# Minibinder design against the cyanobacterial ATP synthase epsilon chain

Target, the ATP synthase epsilon chain from Cyanophyceae: MTLTVQVVTPAGVVWQAIAQEVILPSTTGHLGVLSGHIPLMTFIDTGVMRVRTGQEWMAIAVMNGFAQIGADEVTVIVNGAECGNQIDRQVAQADVDAATEQVTQAESRRDRIKADQALKRAQVRLKATQET

Starting binder: QSFLKFLNSSSAKERRKALKDMFRVMEKRQKKIDKIRENDDDDGEALEARVRKASLKKLQPLFKPFMKAR

Folding the sequences together gives this model.
Amino acid sequence: MTLTVQVVTPAGVVWQAIAQEVILPSTTGHLGVLSGHIPLMTFIDTGVMRVRTGQEWMAIAVMNGFAQIGADEVTVIVNGAECGNQIDRQVAQADVDAATEQVTQAESRRDRIKADQALKRAQVRLKATQET
Amino acid sequence: QSFLKFLNSSSAKERRKALKDMFRVMEKRQKKIDKIRENDDDDGEALEARVRKASLKKLQPLFKPFMKAR
């Protein structure tokens, strides 16, 4: 019993595979998807998506978007995505440090909102490098 | 079926346009959410939820070309 999983960004398909389980960072929390899941379209928050192939888990950093689930297919359409094993952990940590500093230096609400978004993106990328 | 094979089907042009329109809907959604957060309204969470729900309604018909009969 398997799922067909595709991750699509404006730049193209980042990842696709046959999987047994997908965990999505849905707006209301983690959404687990197995074969036979009912049809669903939901928004995806910036977060770490996890995909199980066999007994191995893979982490994918995804930026906000949405997912369509149905007929044993999971199509994830997001503004950005990176496989965790392709992210340089040292660069990801440096990006978190830099984004953290920008949050503390934001002077307007607009600048604070932008800085928080950049920090969230950096944190998710770092988290994706840390295998579960 | 890979997503690349799906894009290269006889309706690939229609699917690419639908995908472009999906990203436009998501971009507009994010701009509205950003403005709600800038305004710091007391009911901001409820306003964001309404924006998300409306955006899903716009996304559903755009995904129909990807949901062809099995």

All structures here are computed rather than measured, so every effect on binding is a prediction.

Variant 1. R37I and L56F alter the starting binder, which serves as the first template. Arg37 in helix 1 grazes target Arg109 and Ile113, while Leu56 in helix 2 rests against target Met41 and Phe43. The pair is predicted to impair binding severely, and no reliable complex emerges. A phenyl ring may crowd this hydrophobic patch, though R37I could also be responsible.

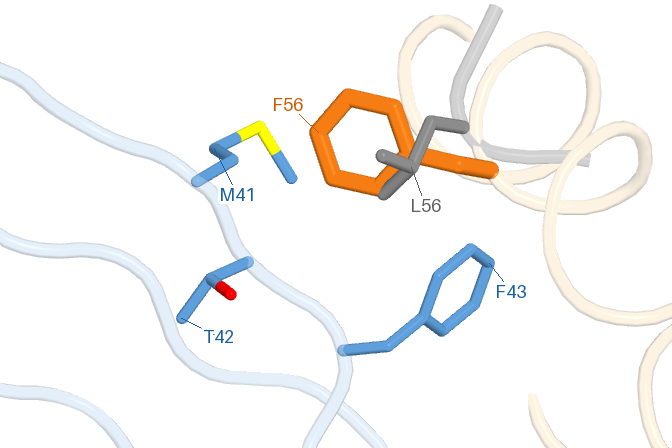
L56F beside target Met41, Thr42 and Phe43, with the old side chain gray, the new one orange and target residues blue. Dashes in these pictures mark polar contacts in a single prediction; some don't hold up in repeat predictions, and the text doesn't count them.

Variant 2. D34S shortens a helix 1 residue that hydrogen-bonds to target Gln117, and L56A trims the leucine lying on target Met41 and Phe43. The result is computed to be strongly unfavorable, with the binder's placement uncertain. Serine may fall short of Gln117, and alanine may leave the patch uncovered.

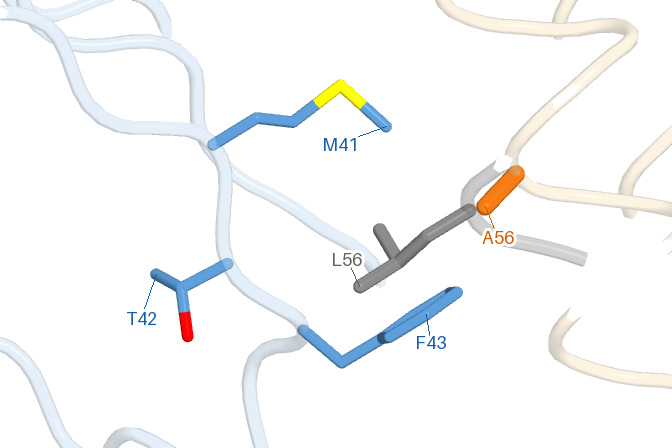
L56A with target Met41, Thr42 and Phe43.

Variant 3. Q60L replaces a helix 2 glutamine that leans on target Met41. It is predicted to destabilize the complex. Leucine still touches Met41, so the contacts do not explain the loss, but extra hydrophobicity alone does not appear to help here.

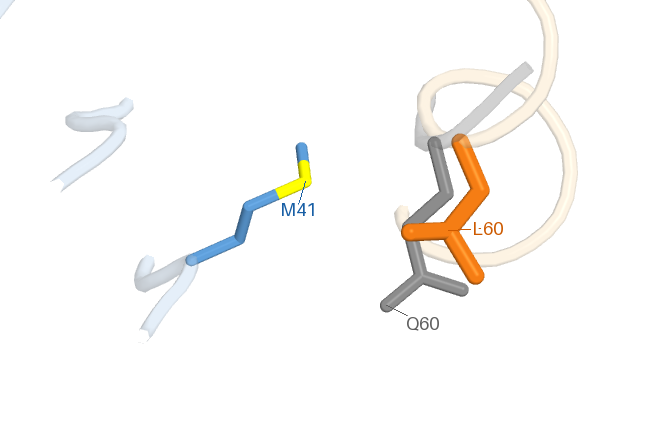
Q60L next to target Met41.

Variant 4. L4A removes a marginal helix 1 contact with target Gln16, and L59T changes a helix 2 leucine that meets target Phe43 and Phe66. Together they are predicted to impair binding greatly, leaving no dependable pose. L59T is the likelier cause, since a short, polar, beta-branched residue covers aromatic rings poorly and is less suited to a helix.

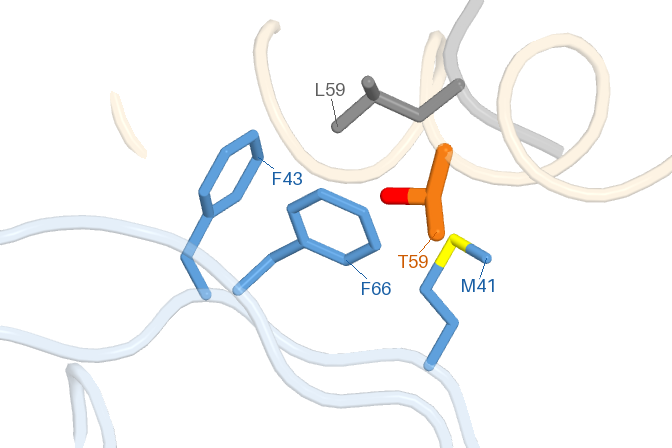
L59T near target Met41, Phe43 and Phe66, with the variant laid onto the template's pose.

Variant 5. E38S and F63V shrink two interface residues. Glu38 in helix 1 forms a salt bridge with target Arg110 and lies against Ile113, while Phe63 in helix 2 spans target Met41, Gln68, Thr75 and Ile77. The combination is computed to be unfavorable. Ser38 keeps only a backbone hydrogen bond to target Arg109, and Val63 reaches just Met41 and Phe66. Binder Phe23 picks up target Asn79, but this apparently cannot offset the lost charge pair and packing.

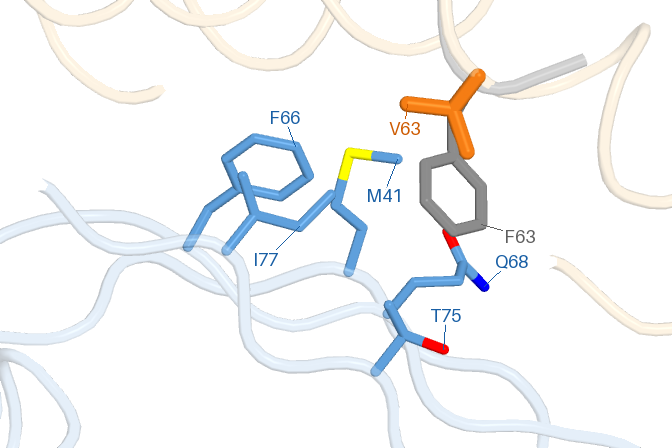
F63V among target Met41, Phe66, Gln68, Thr75 and Ile77.

Variant 6. M26E and L59K introduce charges where helix 1's Met26 touches target Gly65 and Phe66 and helix 2's Leu59 touches target Phe43 and Phe66. A large destabilization is predicted, and the binder finds no well-defined position. Either charge would probably be costly to bury against these rings.

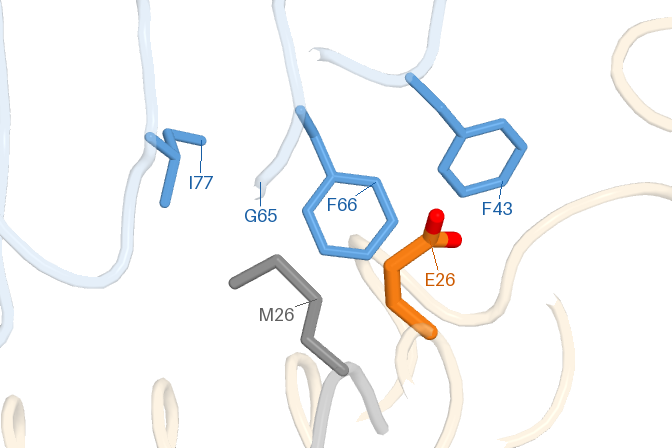
M26E with target Phe43, Gly65, Phe66 and Ile77.

Variant 7. F3L and M22Q both fall in helix 1, where Phe3 contacts target Gln6, Val8 and Val13, and Met22 contacts target Phe66. This variant is computed to be highly unfavorable and gives no trustworthy pose. A polar amide may be a poor partner for Phe66, although the smaller residue at position 3 could contribute.

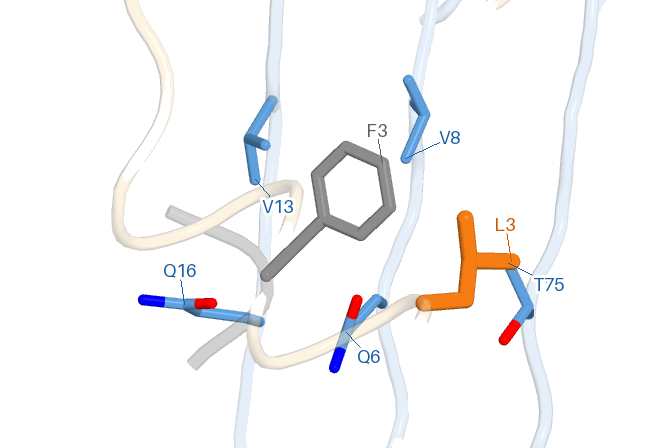
F3L near target Gln6, Val8 and Val13, with the variant laid onto the template's pose.

Variant 8. F3M alone replaces the binder ring that sits on target Gln6, Val8 and Val13. Predicted binding is essentially unchanged, and the template stays. Met3 makes no lasting contact, and binder Glu38 slips off target Ile113. The ring thus seems dispensable, which shifts suspicion in variant 7 toward M22Q.

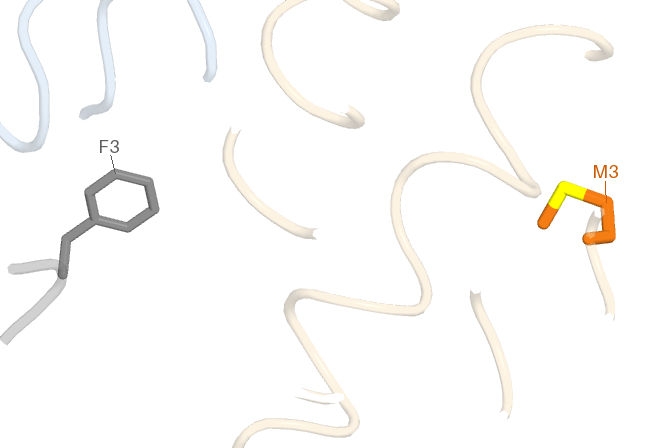
F3M with the old binder laid onto the new pose and no target residue close enough to draw.

Variant 9. F63Y adds a hydroxyl to the helix 2 ring lying across target Met41, Gln68, Thr75 and Ile77. The mutation is predicted to improve binding, and this variant becomes the template. Tyr63 retains that packing and adds a hydrogen bond to Thr75, while binder Glu38 loses its backbone bond to target Arg109. Tyrosine probably suits this mixed surface because its ring covers the nonpolar residues and its hydroxyl finds a polar partner.

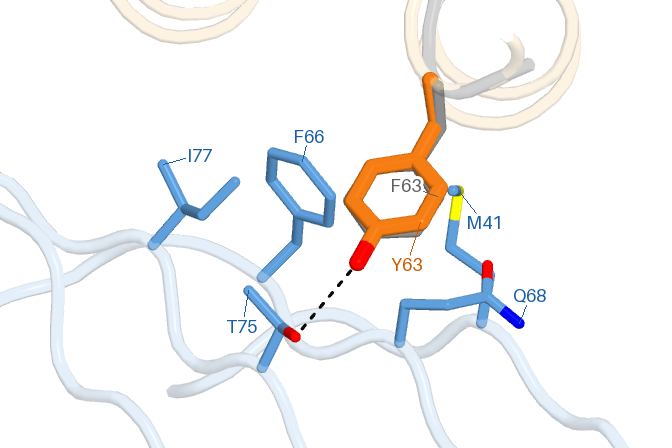
F63Y among target Met41, Phe66, Gln68, Thr75 and Ile77.

Variant 10. Y63R exchanges that tyrosine, with its packing and its bond to target Thr75, for arginine. It is predicted to destabilize the complex severely, and no convincing pose remains. Arginine can donate hydrogen bonds, but a flexible, charged chain is probably no substitute for a ring over target Met41 and Ile77.

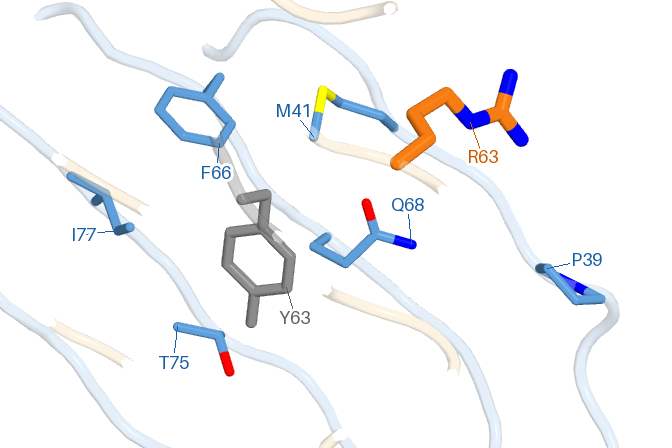
Y63R near target Met41, Gln68, Thr75 and Ile77, with the variant laid onto the template's pose.

Variant 11. D34K reverses the charge of the helix 1 residue bonded to target Gln117. The computed effect is unfavorable. Lys34 holds no stable contact, and binder Leu19 leaves target Ile77, though binder Gln30 gains target Asn64. Lysine may be too long to keep the bond, and the target's nearby basic residues may repel it.

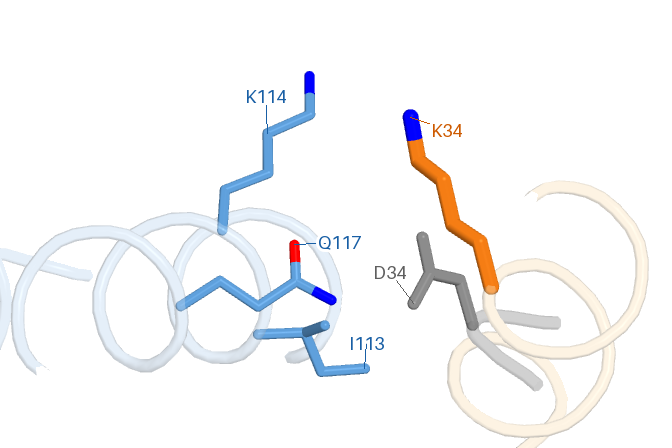
D34K facing target Ile113, Lys114 and Gln117.

Variant 12. F23Y and D34N modify helix 1, where Phe23 sits against target Thr9, Pro10, Ile77, Val78 and Asn79, and Asp34 bonds to target Gln117. The pair is predicted to stabilize the complex, and both mutations enter the template. Tyr23 keeps all that packing except Asn79 and hydrogen-bonds to the backbone of target Val8 and Val78. Asn34 preserves the Gln117 bond, and binder Arg29 gains one to target Asn64. Satisfying the target's backbone groups is a plausible source of the gain, but neither mutation is tested alone.

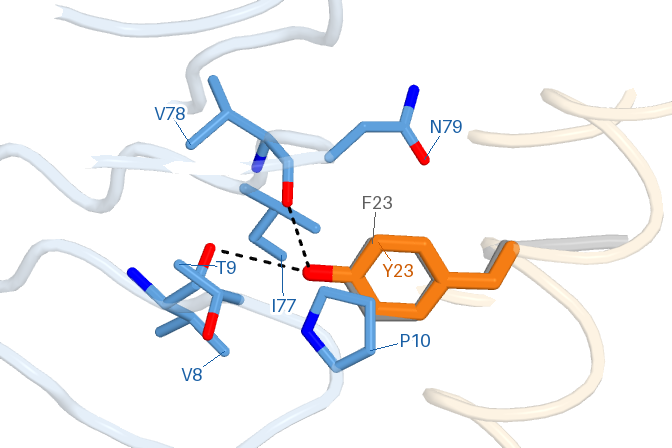
F23Y with target Val8, Thr9, Pro10, Ile77, Val78 and Asn79.

Variant 13. F6L and S11F change two helix 1 residues that have no persistent contact with the target. They are predicted to impair binding sharply, and the complex cannot be modeled reliably. The contacts offer no explanation, though the binder's own fold might be disturbed.

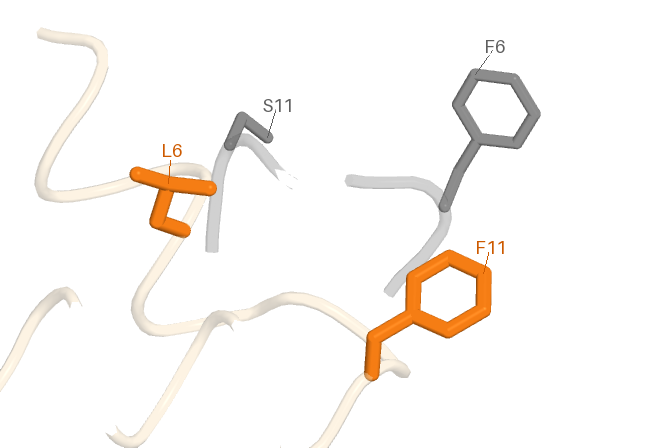
F6L and S11F with the variant laid onto the template's pose and no target residue close enough to draw.

Variant 14. Y23W replaces the binder tyrosine bonded to the backbone of target Val8 and Val78, while Q30R replaces a helix 1 glutamine that brushes target Asn64 and Gln117. The outcome is computed to be very unfavorable. Trp23 still meets target Thr9, Pro10 and Ile77 but makes neither backbone bond. Arg30 finds no regular partner, and binder Arg29 loses its Asn64 bond. The missing hydroxyl and bulkier ring are likely culprits, although Q30R may share the blame.

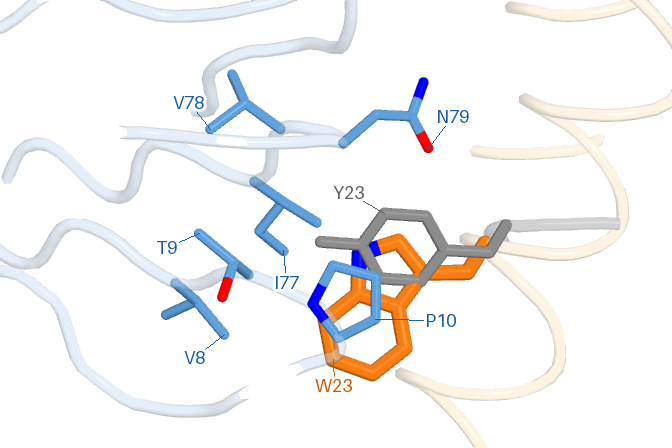
Y23W with target Val8, Thr9, Pro10, Ile77, Val78 and Asn79.

Variant 15. S2R and K5G alter the binder's N-terminal loop and early helix 1, at positions with no sustained target contact. The pair is computed to be about neutral and is not retained. Neither new residue engages the target. Binder Arg29 loses its bond to target Asn64, which suggests that this bond matters little.

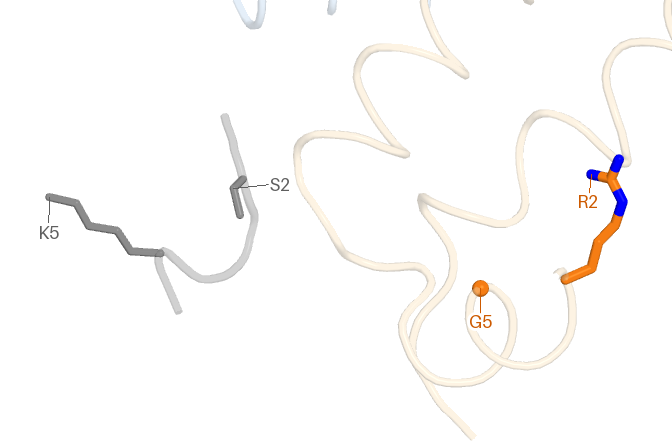
S2R and K5G with the old binder laid onto the new pose and no target residue close enough to draw.

Variant 16. S11F now stands alone, replacing the helix 1 serine that lacks a consistent target partner. It is predicted to impair binding, though less than it does alongside F6L. Phe11 makes no firm contact either. Binder Leu19 loses target Ile77 as binder Met22 gains it, and the Arg29 bond to target Asn64 disappears. The added bulk may act indirectly by shifting helix 1.

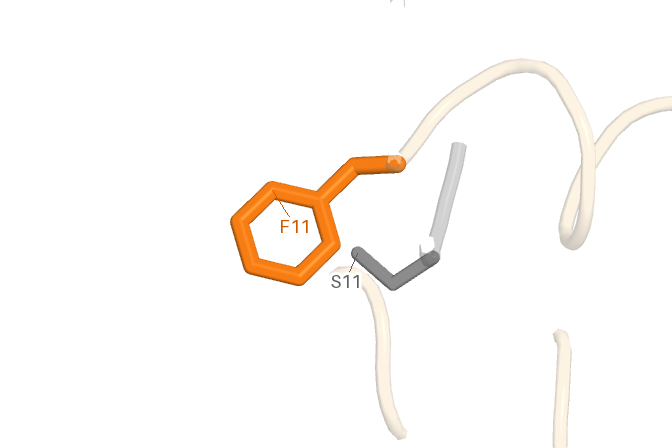
S11F, with no target residue close enough to draw.

Variant 17. R29M replaces a helix 1 arginine that lies on target Phe43 and bonds to Asn64, and G44A changes a helix 2 glycine away from the interface. The combination is computed to be favorable and becomes the template. Met29 stays on Phe43, binder Gln30 takes over the Asn64 bond, and binder Ser55 loses touch with Phe43. Methionine may suit the aromatic patch by being uncharged, and alanine may steady helix 2 without touching the target. Their contributions cannot be separated.

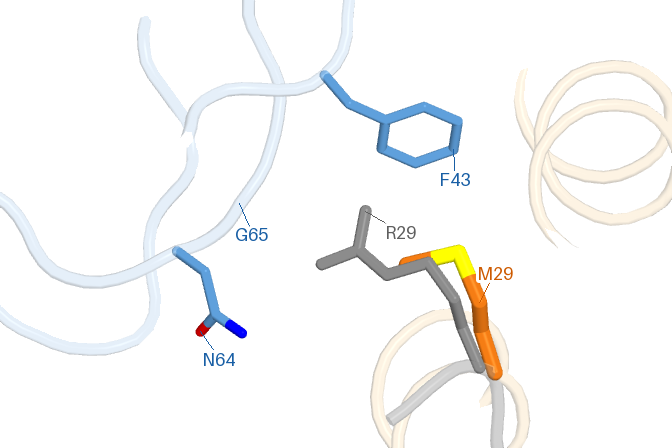
R29M beside target Phe43, Asn64 and Gly65.

Variant 18. L59F enlarges the helix 2 leucine on target Phe43 and Phe66, while Y63A removes the ring that covers target Met41, Gln68, Thr75 and Ile77 and bonds to Thr75. The pair is predicted to destabilize the complex greatly, with no credible pose. Losing the ring probably hurts, as in the other variants lacking it, and Phe59 may add crowding.

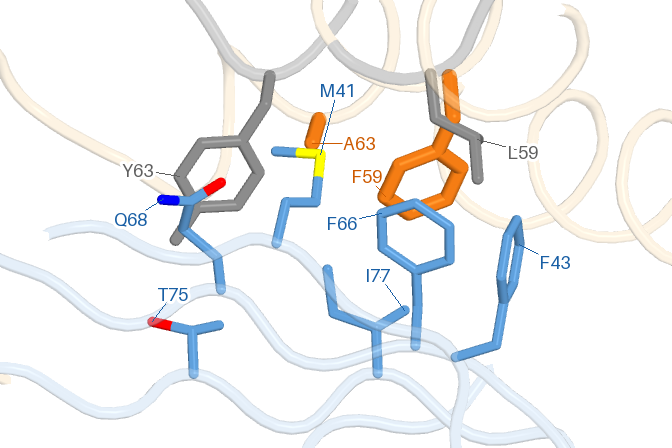
Y63A and L59F with target Met41, Phe43, Phe66, Gln68, Thr75 and Ile77.

Variant 17 is the best design overall. It carries F23Y, R29M, D34N, G44A and F63Y, has a confidently modeled interface, and is predicted to bind far better than the starting binder.

Final binder: QSFLKFLNSSSAKERRKALKDMYRVMEKMQKKINKIRENDDDDAEALEARVRKASLKKLQPLYKPFMKAR

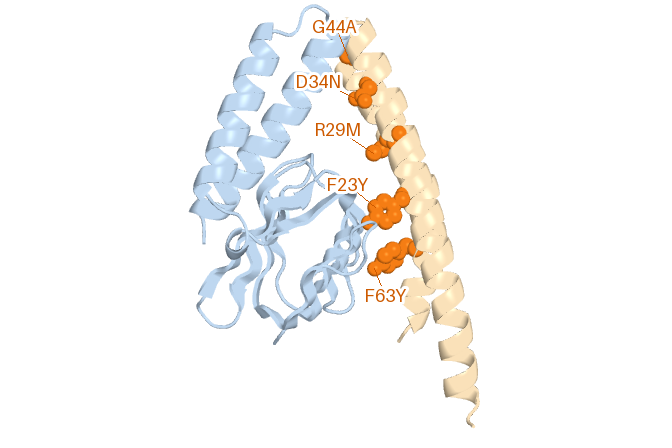
The whole final complex, with the target pale blue, the binder pale orange and side chains that differ from the start as orange spheres.

The predictions favor a hydrophobic core over the target's strand residues Val8, Met41, Phe43, Phe66 and Ile77. Binder Leu19, Met22, Met26, Met29, Leu56 and Leu59 supply flexible, medium-sized nonpolar side chains, with Arg52 and Gln60 adding packing. Tyrosine is favored at binder positions 23 and 63, where each ring packs while its hydroxyl can reach a polar partner: the backbone of target Val8 and Val78 for Tyr23, and target Thr75 for Tyr63. The evidence is most direct at position 63.

Around that core, the modeled interface favors matched polar groups. Binder Gln30 and Asn34 bond to target Asn64 and Gln117, acidic Glu38 and Asp40 pair with target Arg110 and Arg109, and basic Arg70 pairs with target Glu73. Of these, only positions 30, 34 and 38 are varied.

The predictions argue against arginine or small residues at binder position 63, lysine at 34, leucine at 60 and phenylalanine at 11. They also discourage tryptophan at 23, polar or charged residues at 22, 26 and 59, and resizing Leu56 or Leu59, although those warnings rest on paired mutations.